Mutations in a minibinder against a DUF4174 domain-containing protein

The target was a DUF4174 domain-containing protein from Algoriphagus sanaruensis.

Target sequence: MIWMLFLLLVSFQETPQKPKDLVWKYRILIIQGRNEPKLFEETLKAEIEERKLALFWFSEGKLEKTIYPKRIDEASFLSLIEKKERWILIGLDGGKKAVGVEDPDFETLKKIIDSMPMRRLERSRNG

Starting binder sequence: MKFSDKEVDDILSDLRSRLKYYKKEGDSEDLMEIMDEALKNFGVVVKRSENPEKYSKKLDALEKEHNEYVESIKQ

Predicted structure:
């Protein structure tokens, strides 16, 4: 019993992450809308993680699914995307790289990410 | 695979921006480890570049700046 309370207290000490906490660690993809994007399929997970891409799907202002291991400050992430945008891609430098009004397509996102200098650096030892 | 001068310059620009960022925002163990990995990868880029001697000097300067910062926060 005491160990369960201690574990809960340790868990509550984690500060929710903000977008700046991901700068130079993850690329960020924020998707908003009621329809689930076709990006949470298990078959895509490895390619998403290889590209250091953190995914956040918001529906009606609430985070519904994510590929990111830590708890986030949802309002601060949601503020990065404008209401008319279906998705936004933010690079490692924290800069906006692309936006879309239609459903995100992973092959298009992969092409954008793979053209980035830091992505080319990440792959440099692969030949 | 070879890297053109433009590709190397773009990578170098991003590496310098990263170094400036974490020096400004304060120390982060994660960012220092990520920078160490990036510098190793940049070594490969330099060897496969169109001008390895030029970029080797730039890599040395980046490594020196990074190491000096890391050392400065231990004191």
């Amino acid at each position: 019993m005491i160990w369960m309370l201690f574990l809960l207290l340790v868990s509550f000490q984690e500060t929710p992450q903000k977008p700046k906490d991901l700068v130079w660690k993850y690329r960020i993809l924020i998707i908003q809308g009621r329809n689930e994007p076709k990006l949470f399929e298990e078959t895509l997970k490895a390619e998403i993680e290889e590209r250091k891409l953190a995914l956040f799907w918001f529906s009606e202002g609430k985070l519904e699914k994510t590929i990111y291991p830590k708890r986030i400050d949802e309002a601060s992430f949601l503020s990065l995307i404008e209401k008319k945008e279906r998705w936004i891609l933010i690079g490692l430098d924290g800069g906006k790289k692309a936006v879309g009004v239609e459903d995100p397509d992973f092959e298009t996102l992969k092409k954008i990410i793979d053209s980035m200098p830091m992505r080319r650096l990440e792959r440099s030892r692969n030949g | 695979m070879k890297f053109s001068d433009k590709e190397v310059d773009d990578i170098l620009s991003d590496l310098r921006s990263r170094l400036k960022y974490y020096k400004k925002e304060g120390d982060s163990e994660d960012l220092m480890e990520i920078m160490d990995e990036a510098l190793k990868n940049f070594g490969v880029v330099v060897k496969r570049s169109e001008n390895p001697e030029k970029y080797s000097k730039k890599l040395d300067a980046l490594e020196k700046e990074h190491n000096e910062y890391v050392e400065s926060i231990k004191q």

All structures and mutational effects described here came from computation, and none was measured in an experiment.

The first variant carried N41D in the binder's second helix, where the asparagine lay against target L121 and R125 and hydrogen-bonded to both. The mutation was predicted to be neutral, and the starting design remained the parent. The aspartate gave up the bond to the L121 backbone but formed a salt bridge with R125, as did binder E37. The new charge pairs may have roughly repaid the lost hydrogen bond.

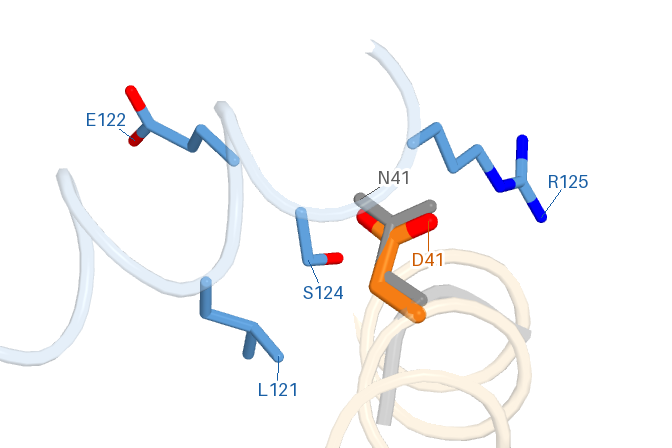
N41D beside target L121, E122, S124 and R125, with the old side chain in gray, the new one in orange and target residues in blue. Dashes in these pictures mark polar contacts in a single prediction; the text counts only contacts that most of the models share.

A38V enlarged a second-helix alanine that only grazed target L121. The result was a predicted loss. The valine found no lasting contact with the target, and binder L31 came away from target W24. A β-branched side chain is less suited to a helix than alanine, and its extra bulk may have disturbed how this helix sat.

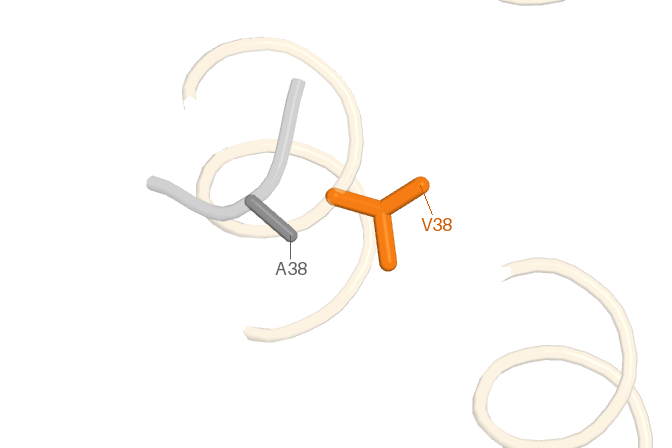
A38V, with the old binder superimposed on the new pose and no target residue near enough to show.

In the first helix, L15N replaced a leucine that rested against target M118 and L121. This was predicted to be strongly deleterious, and the variant could not be placed reliably on the target. A polar amide was probably a poor partner for two nonpolar side chains, since burying it would cost its hydrogen bonds to water.

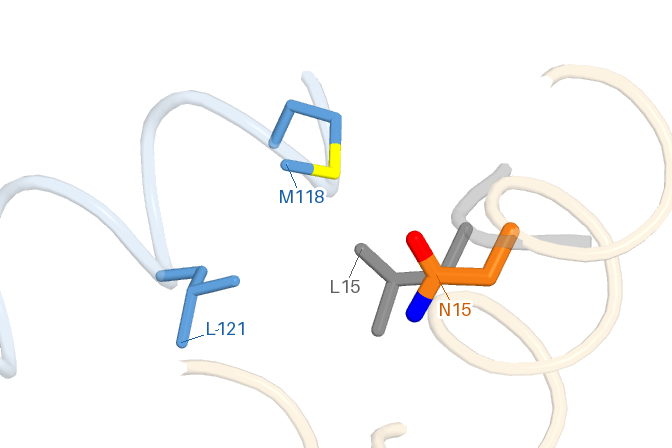
L15N with target M118 and L121.

Binder L31, in the second helix, lay against target W24 and K25, and the next variant carried L31R. A loss was predicted. The arginine hydrogen-bonded to the target backbone at K20, D21 and V23, and binder Y22 reached W24. However, position 31 itself left the tryptophan and brought a positive charge close to K25, costs that apparently outweighed the added bonds.

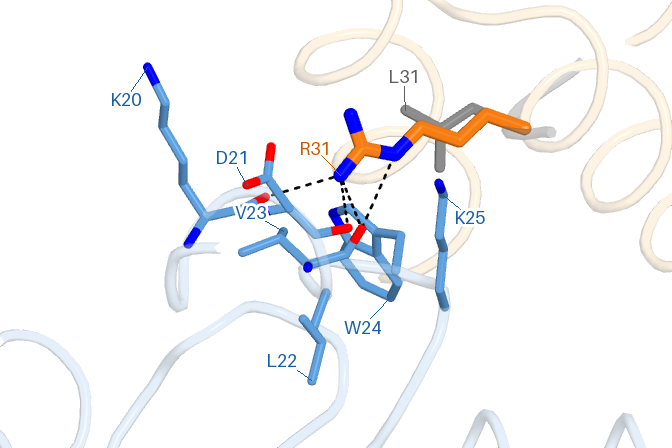
L31R with the target segment from K20 to K25.

F3H altered the binder's N-terminal loop, where the phenylalanine touched target S124. The prediction was essentially unchanged, and the parent was kept. The histidine had no persistent partner. Elsewhere, binder E37 gained a salt bridge to target R125, while binder E7 lost its bridge to target R120 and binder V44 and R48 also gave up contacts. These shifts may have offset one another.

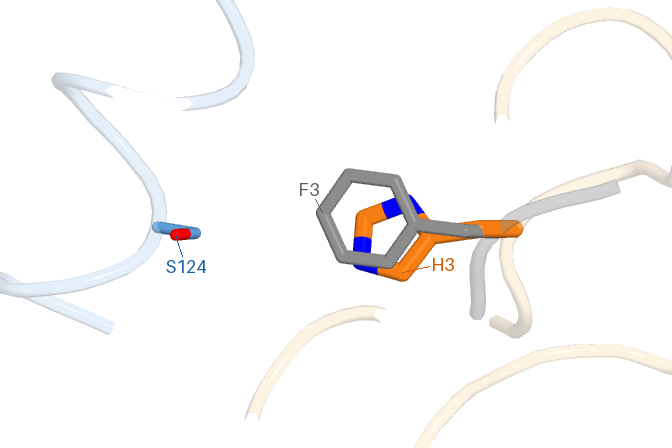
F3H with target S124.

S17D placed an acid in the first helix, at a serine that only brushed target W24. It was predicted to be beneficial, and this variant became the parent. The aspartate touched W24 just as lightly, and the one new interaction was a salt bridge from binder E37 to target R125. That bridge had also appeared in neutral variants, so the contacts did not readily explain the gain.

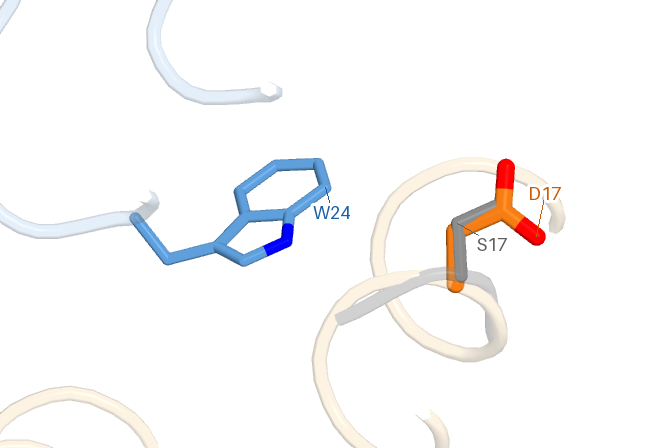
S17D with target W24.

On this parent, N41W exchanged the asparagine that engaged target L121, S124 and R125 for a bulky ring system. A large predicted loss followed. The tryptophan touched only R125 and made none of the former hydrogen bonds. Binder L15, V44 and R48 lost contacts as well, suggesting that the ring was too big for the site and pushed the binder away from the target helix.

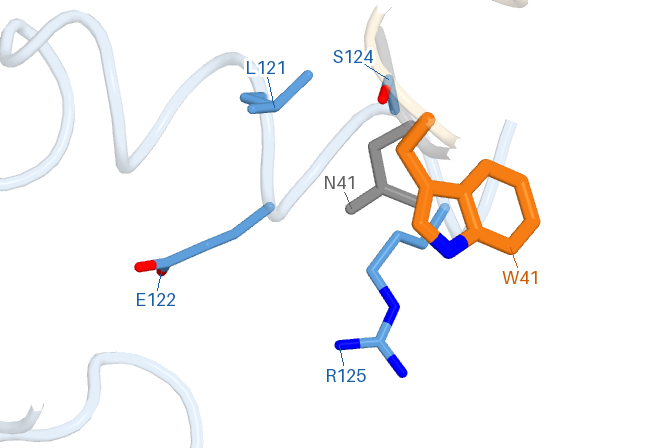
N41W with target L121, E122, S124 and R125.

I11K changed a first-helix isoleucine that nestled among target P117, M118 and L121. The mutation was predicted to be highly deleterious, and no dependable model of the complex emerged. The likely cause was a charge forced into a nonpolar patch, perhaps made worse by the positive charge of nearby target R120.

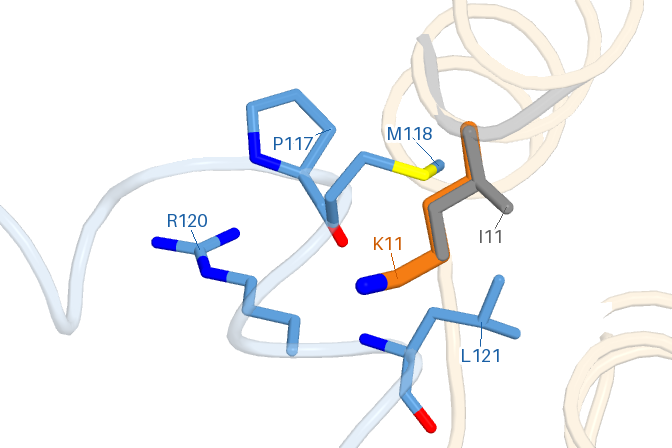
I11K superimposed on the parent's pose, with target P117, M118, R120 and L121.

F3Y added a hydroxyl to the loop phenylalanine, which in this parent made only glancing contact with target S124. The variant showed a predicted gain and was adopted as the parent, with S17D retained. The tyrosine skimmed target R120 and S124, and binder D14 came against target P117. A ring with a polar tip may have suited this edge of the interface, although such light contacts left the reason uncertain.

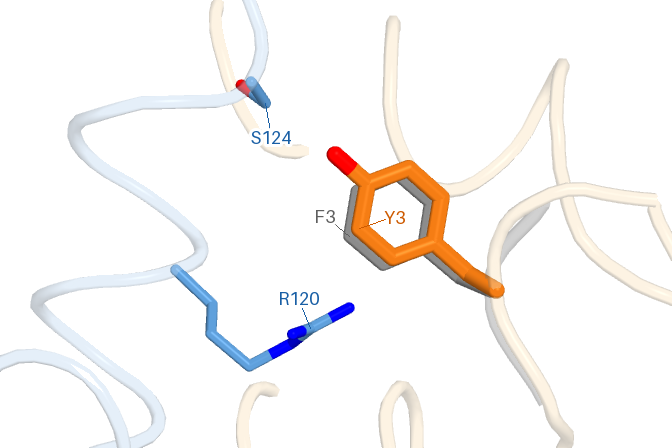
F3Y with target R120 and S124.

M1P replaced the binder's first residue, which had no regular contact with the target. It was neutral in the prediction and was not carried forward. The proline also stayed clear of the target, consistent with a terminus lying outside the interface.

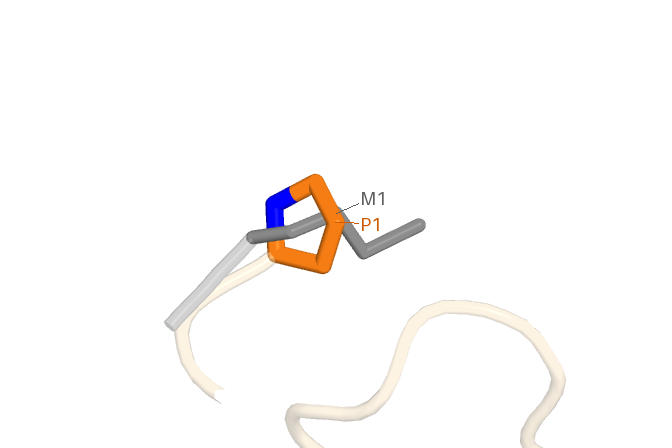
M1P, with no target residue within drawing distance.

L31F put an aromatic ring in place of the leucine beside target W24 and K25. The predicted loss was large. The phenylalanine held neither contact, and although binder D27 formed a salt bridge with K25, binder D14 left target P117 and binder E37 lost its bridge to target R125. Together with the arginine variant, this suggested that the site depended on the size and shape of leucine as well as its nonpolar character.

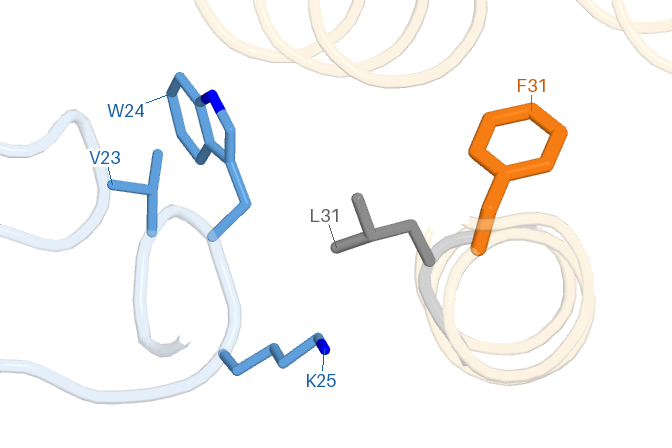
L31F with target V23, W24 and K25.

With A38M, a long, flexible side chain took the place of the alanine at the fringe of target L121. The change was predicted to be deleterious. Yet the methionine reached target L121 and E122, and binder R18 gained a hydrogen bond to the backbone of target W24, so the contacts alone did not account for the loss. Since valine had also fared worse, the position may have needed a small residue.

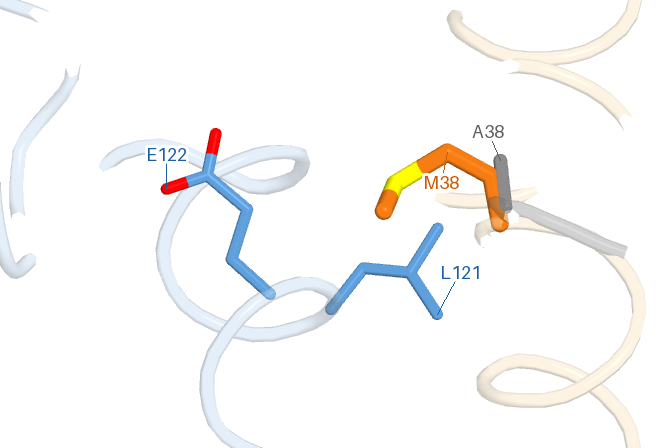
A38M with target L121 and E122.

E7K reversed the charge of a first-helix glutamate that formed a salt bridge with target R120. This produced a large predicted loss. The lysine still lay alongside R120, but the bridge was gone, and an attraction had presumably become a repulsion. The complementary charge seemed to matter more here than mere contact.

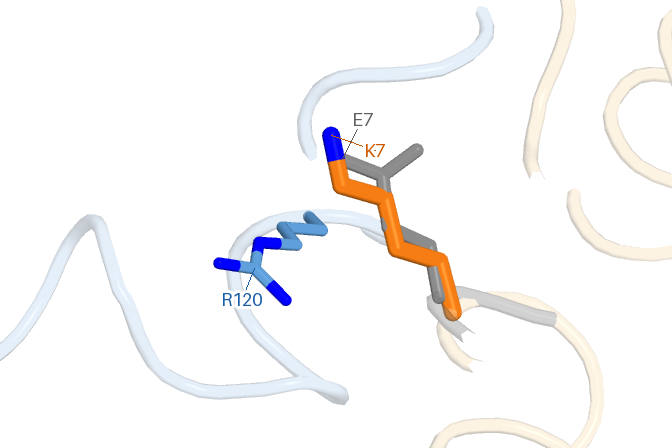
E7K with target R120.

R18N shortened the first-helix arginine that leaned on target W24. It was predicted to be severely deleterious, leaving no trustworthy bound arrangement. Arginine has a long hydrocarbon stem that can cover part of an indole ring, and asparagine was probably too short and too polar to do the same.

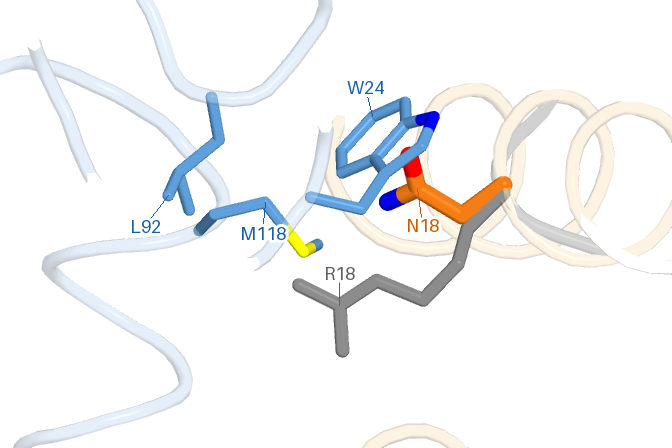
R18N superimposed on the parent's pose, with target W24, L92 and M118.

In the second helix, E37Q removed the charge from the glutamate paired with target R125. The outcome was a predicted loss. The glutamine made only faint contact with R125, and binder V44 slipped off the same arginine. Because glutamine and glutamate are nearly the same size, the comparison pointed to the charge as the useful feature.

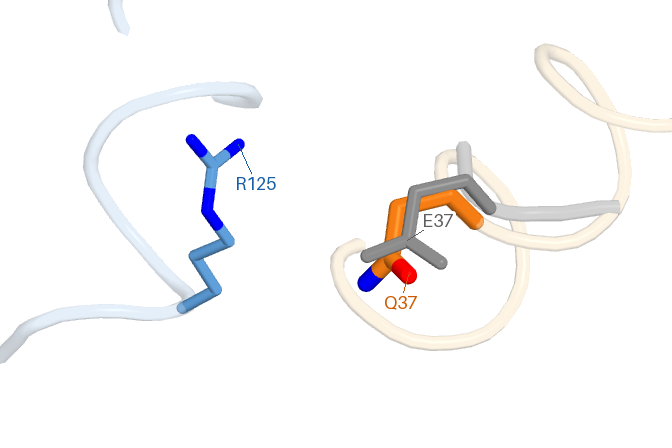
E37Q with target R125.

R18M substituted methionine for the arginine lying against target W24. The mutation was predicted to be beneficial and joined F3Y and S17D in a new parent. The methionine kept the contact with W24, though binder D14 no longer met target P117. Read alongside R18N, this implied that the tryptophan favored a long nonpolar chain, which methionine supplied without bringing a positive charge to a rather basic surface.

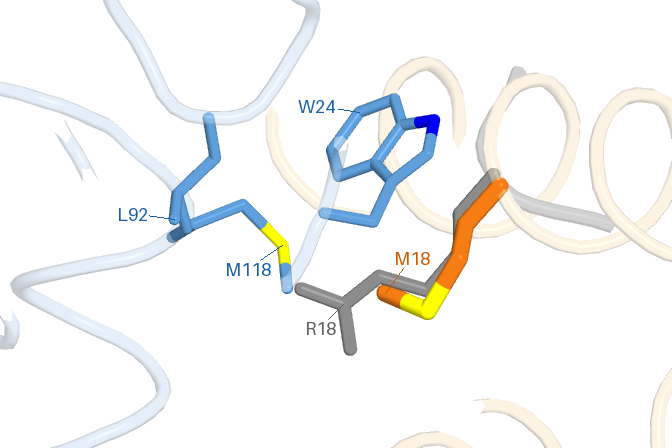
R18M with target W24, L92 and M118.

N41D was then made in this parent, where the asparagine touched target L121, shared a backbone hydrogen bond with target S124 and hydrogen-bonded to target R125. The predicted effect was neutral, and the parent stood. The aspartate preserved the L121 and S124 contacts and formed a salt bridge with R125, while binder V44 lost its contact with that arginine. The two similarly shaped residues appeared interchangeable here.

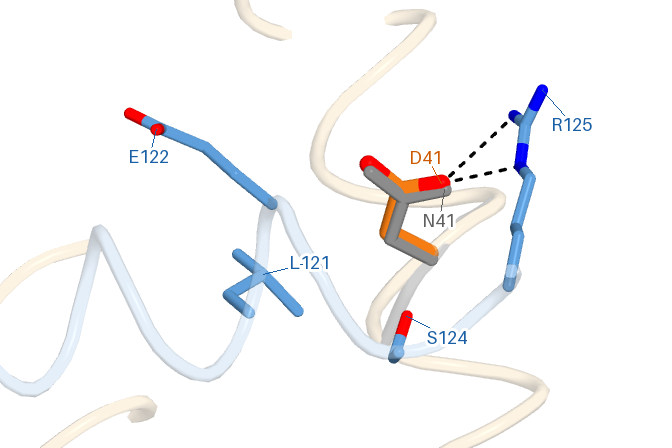
N41D with target L121, E122, S124 and R125.

The best design overall was F3Y/S17D/R18M, which showed a large predicted gain over the starting binder and had a confidently modelled interface.

Final binder sequence: MKYSDKEVDDILSDLRDMLKYYKKEGDSEDLMEIMDEALKNFGVVVKRSENPEKYSKKLDALEKEHNEYVESIKQ

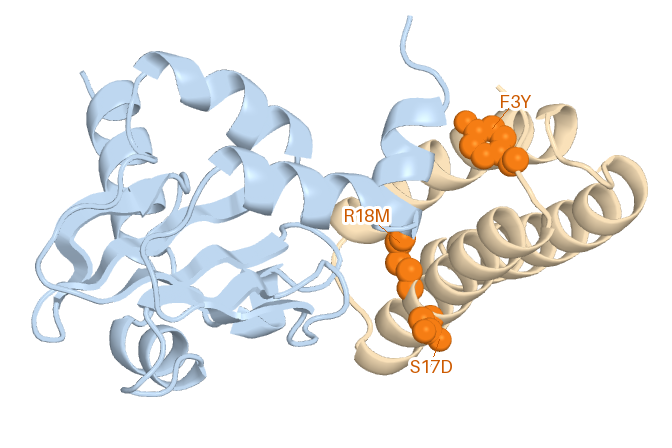
The whole final complex, with the target in pale blue, the binder in pale orange and the side chains that differ from the start as orange spheres.

The predictions favored a binder that met two patches of this target with well-fitted nonpolar side chains. Against the target helix bearing P117, M118 and L121, these were binder I11 and L15, accompanied by F42, which was never varied. Against the target loop around W24 and K25, they were a long chain at binder position 18, with methionine the best of those tried, and leucine at position 31. Binder Y21 and I34 also lined this loop but went untested.

Around these patches the models favored acids facing the target's arginines, with binder E7 paired to R120 and binder E37 to R125, and a compact hydrogen-bonding residue, asparagine or aspartate, at binder position 41. Aspartate at binder position 17 and tyrosine at position 3 were also preferred, for less evident reasons. The predictions argued against a charged or polar residue at 11 or 15, a short polar one at 18, arginine or phenylalanine at 31, added bulk at 38 or 41, and giving up the negative charge at 7 or 37. Extra contacts alone did not ensure a predicted gain when the side chain's size or charge was ill matched to its site.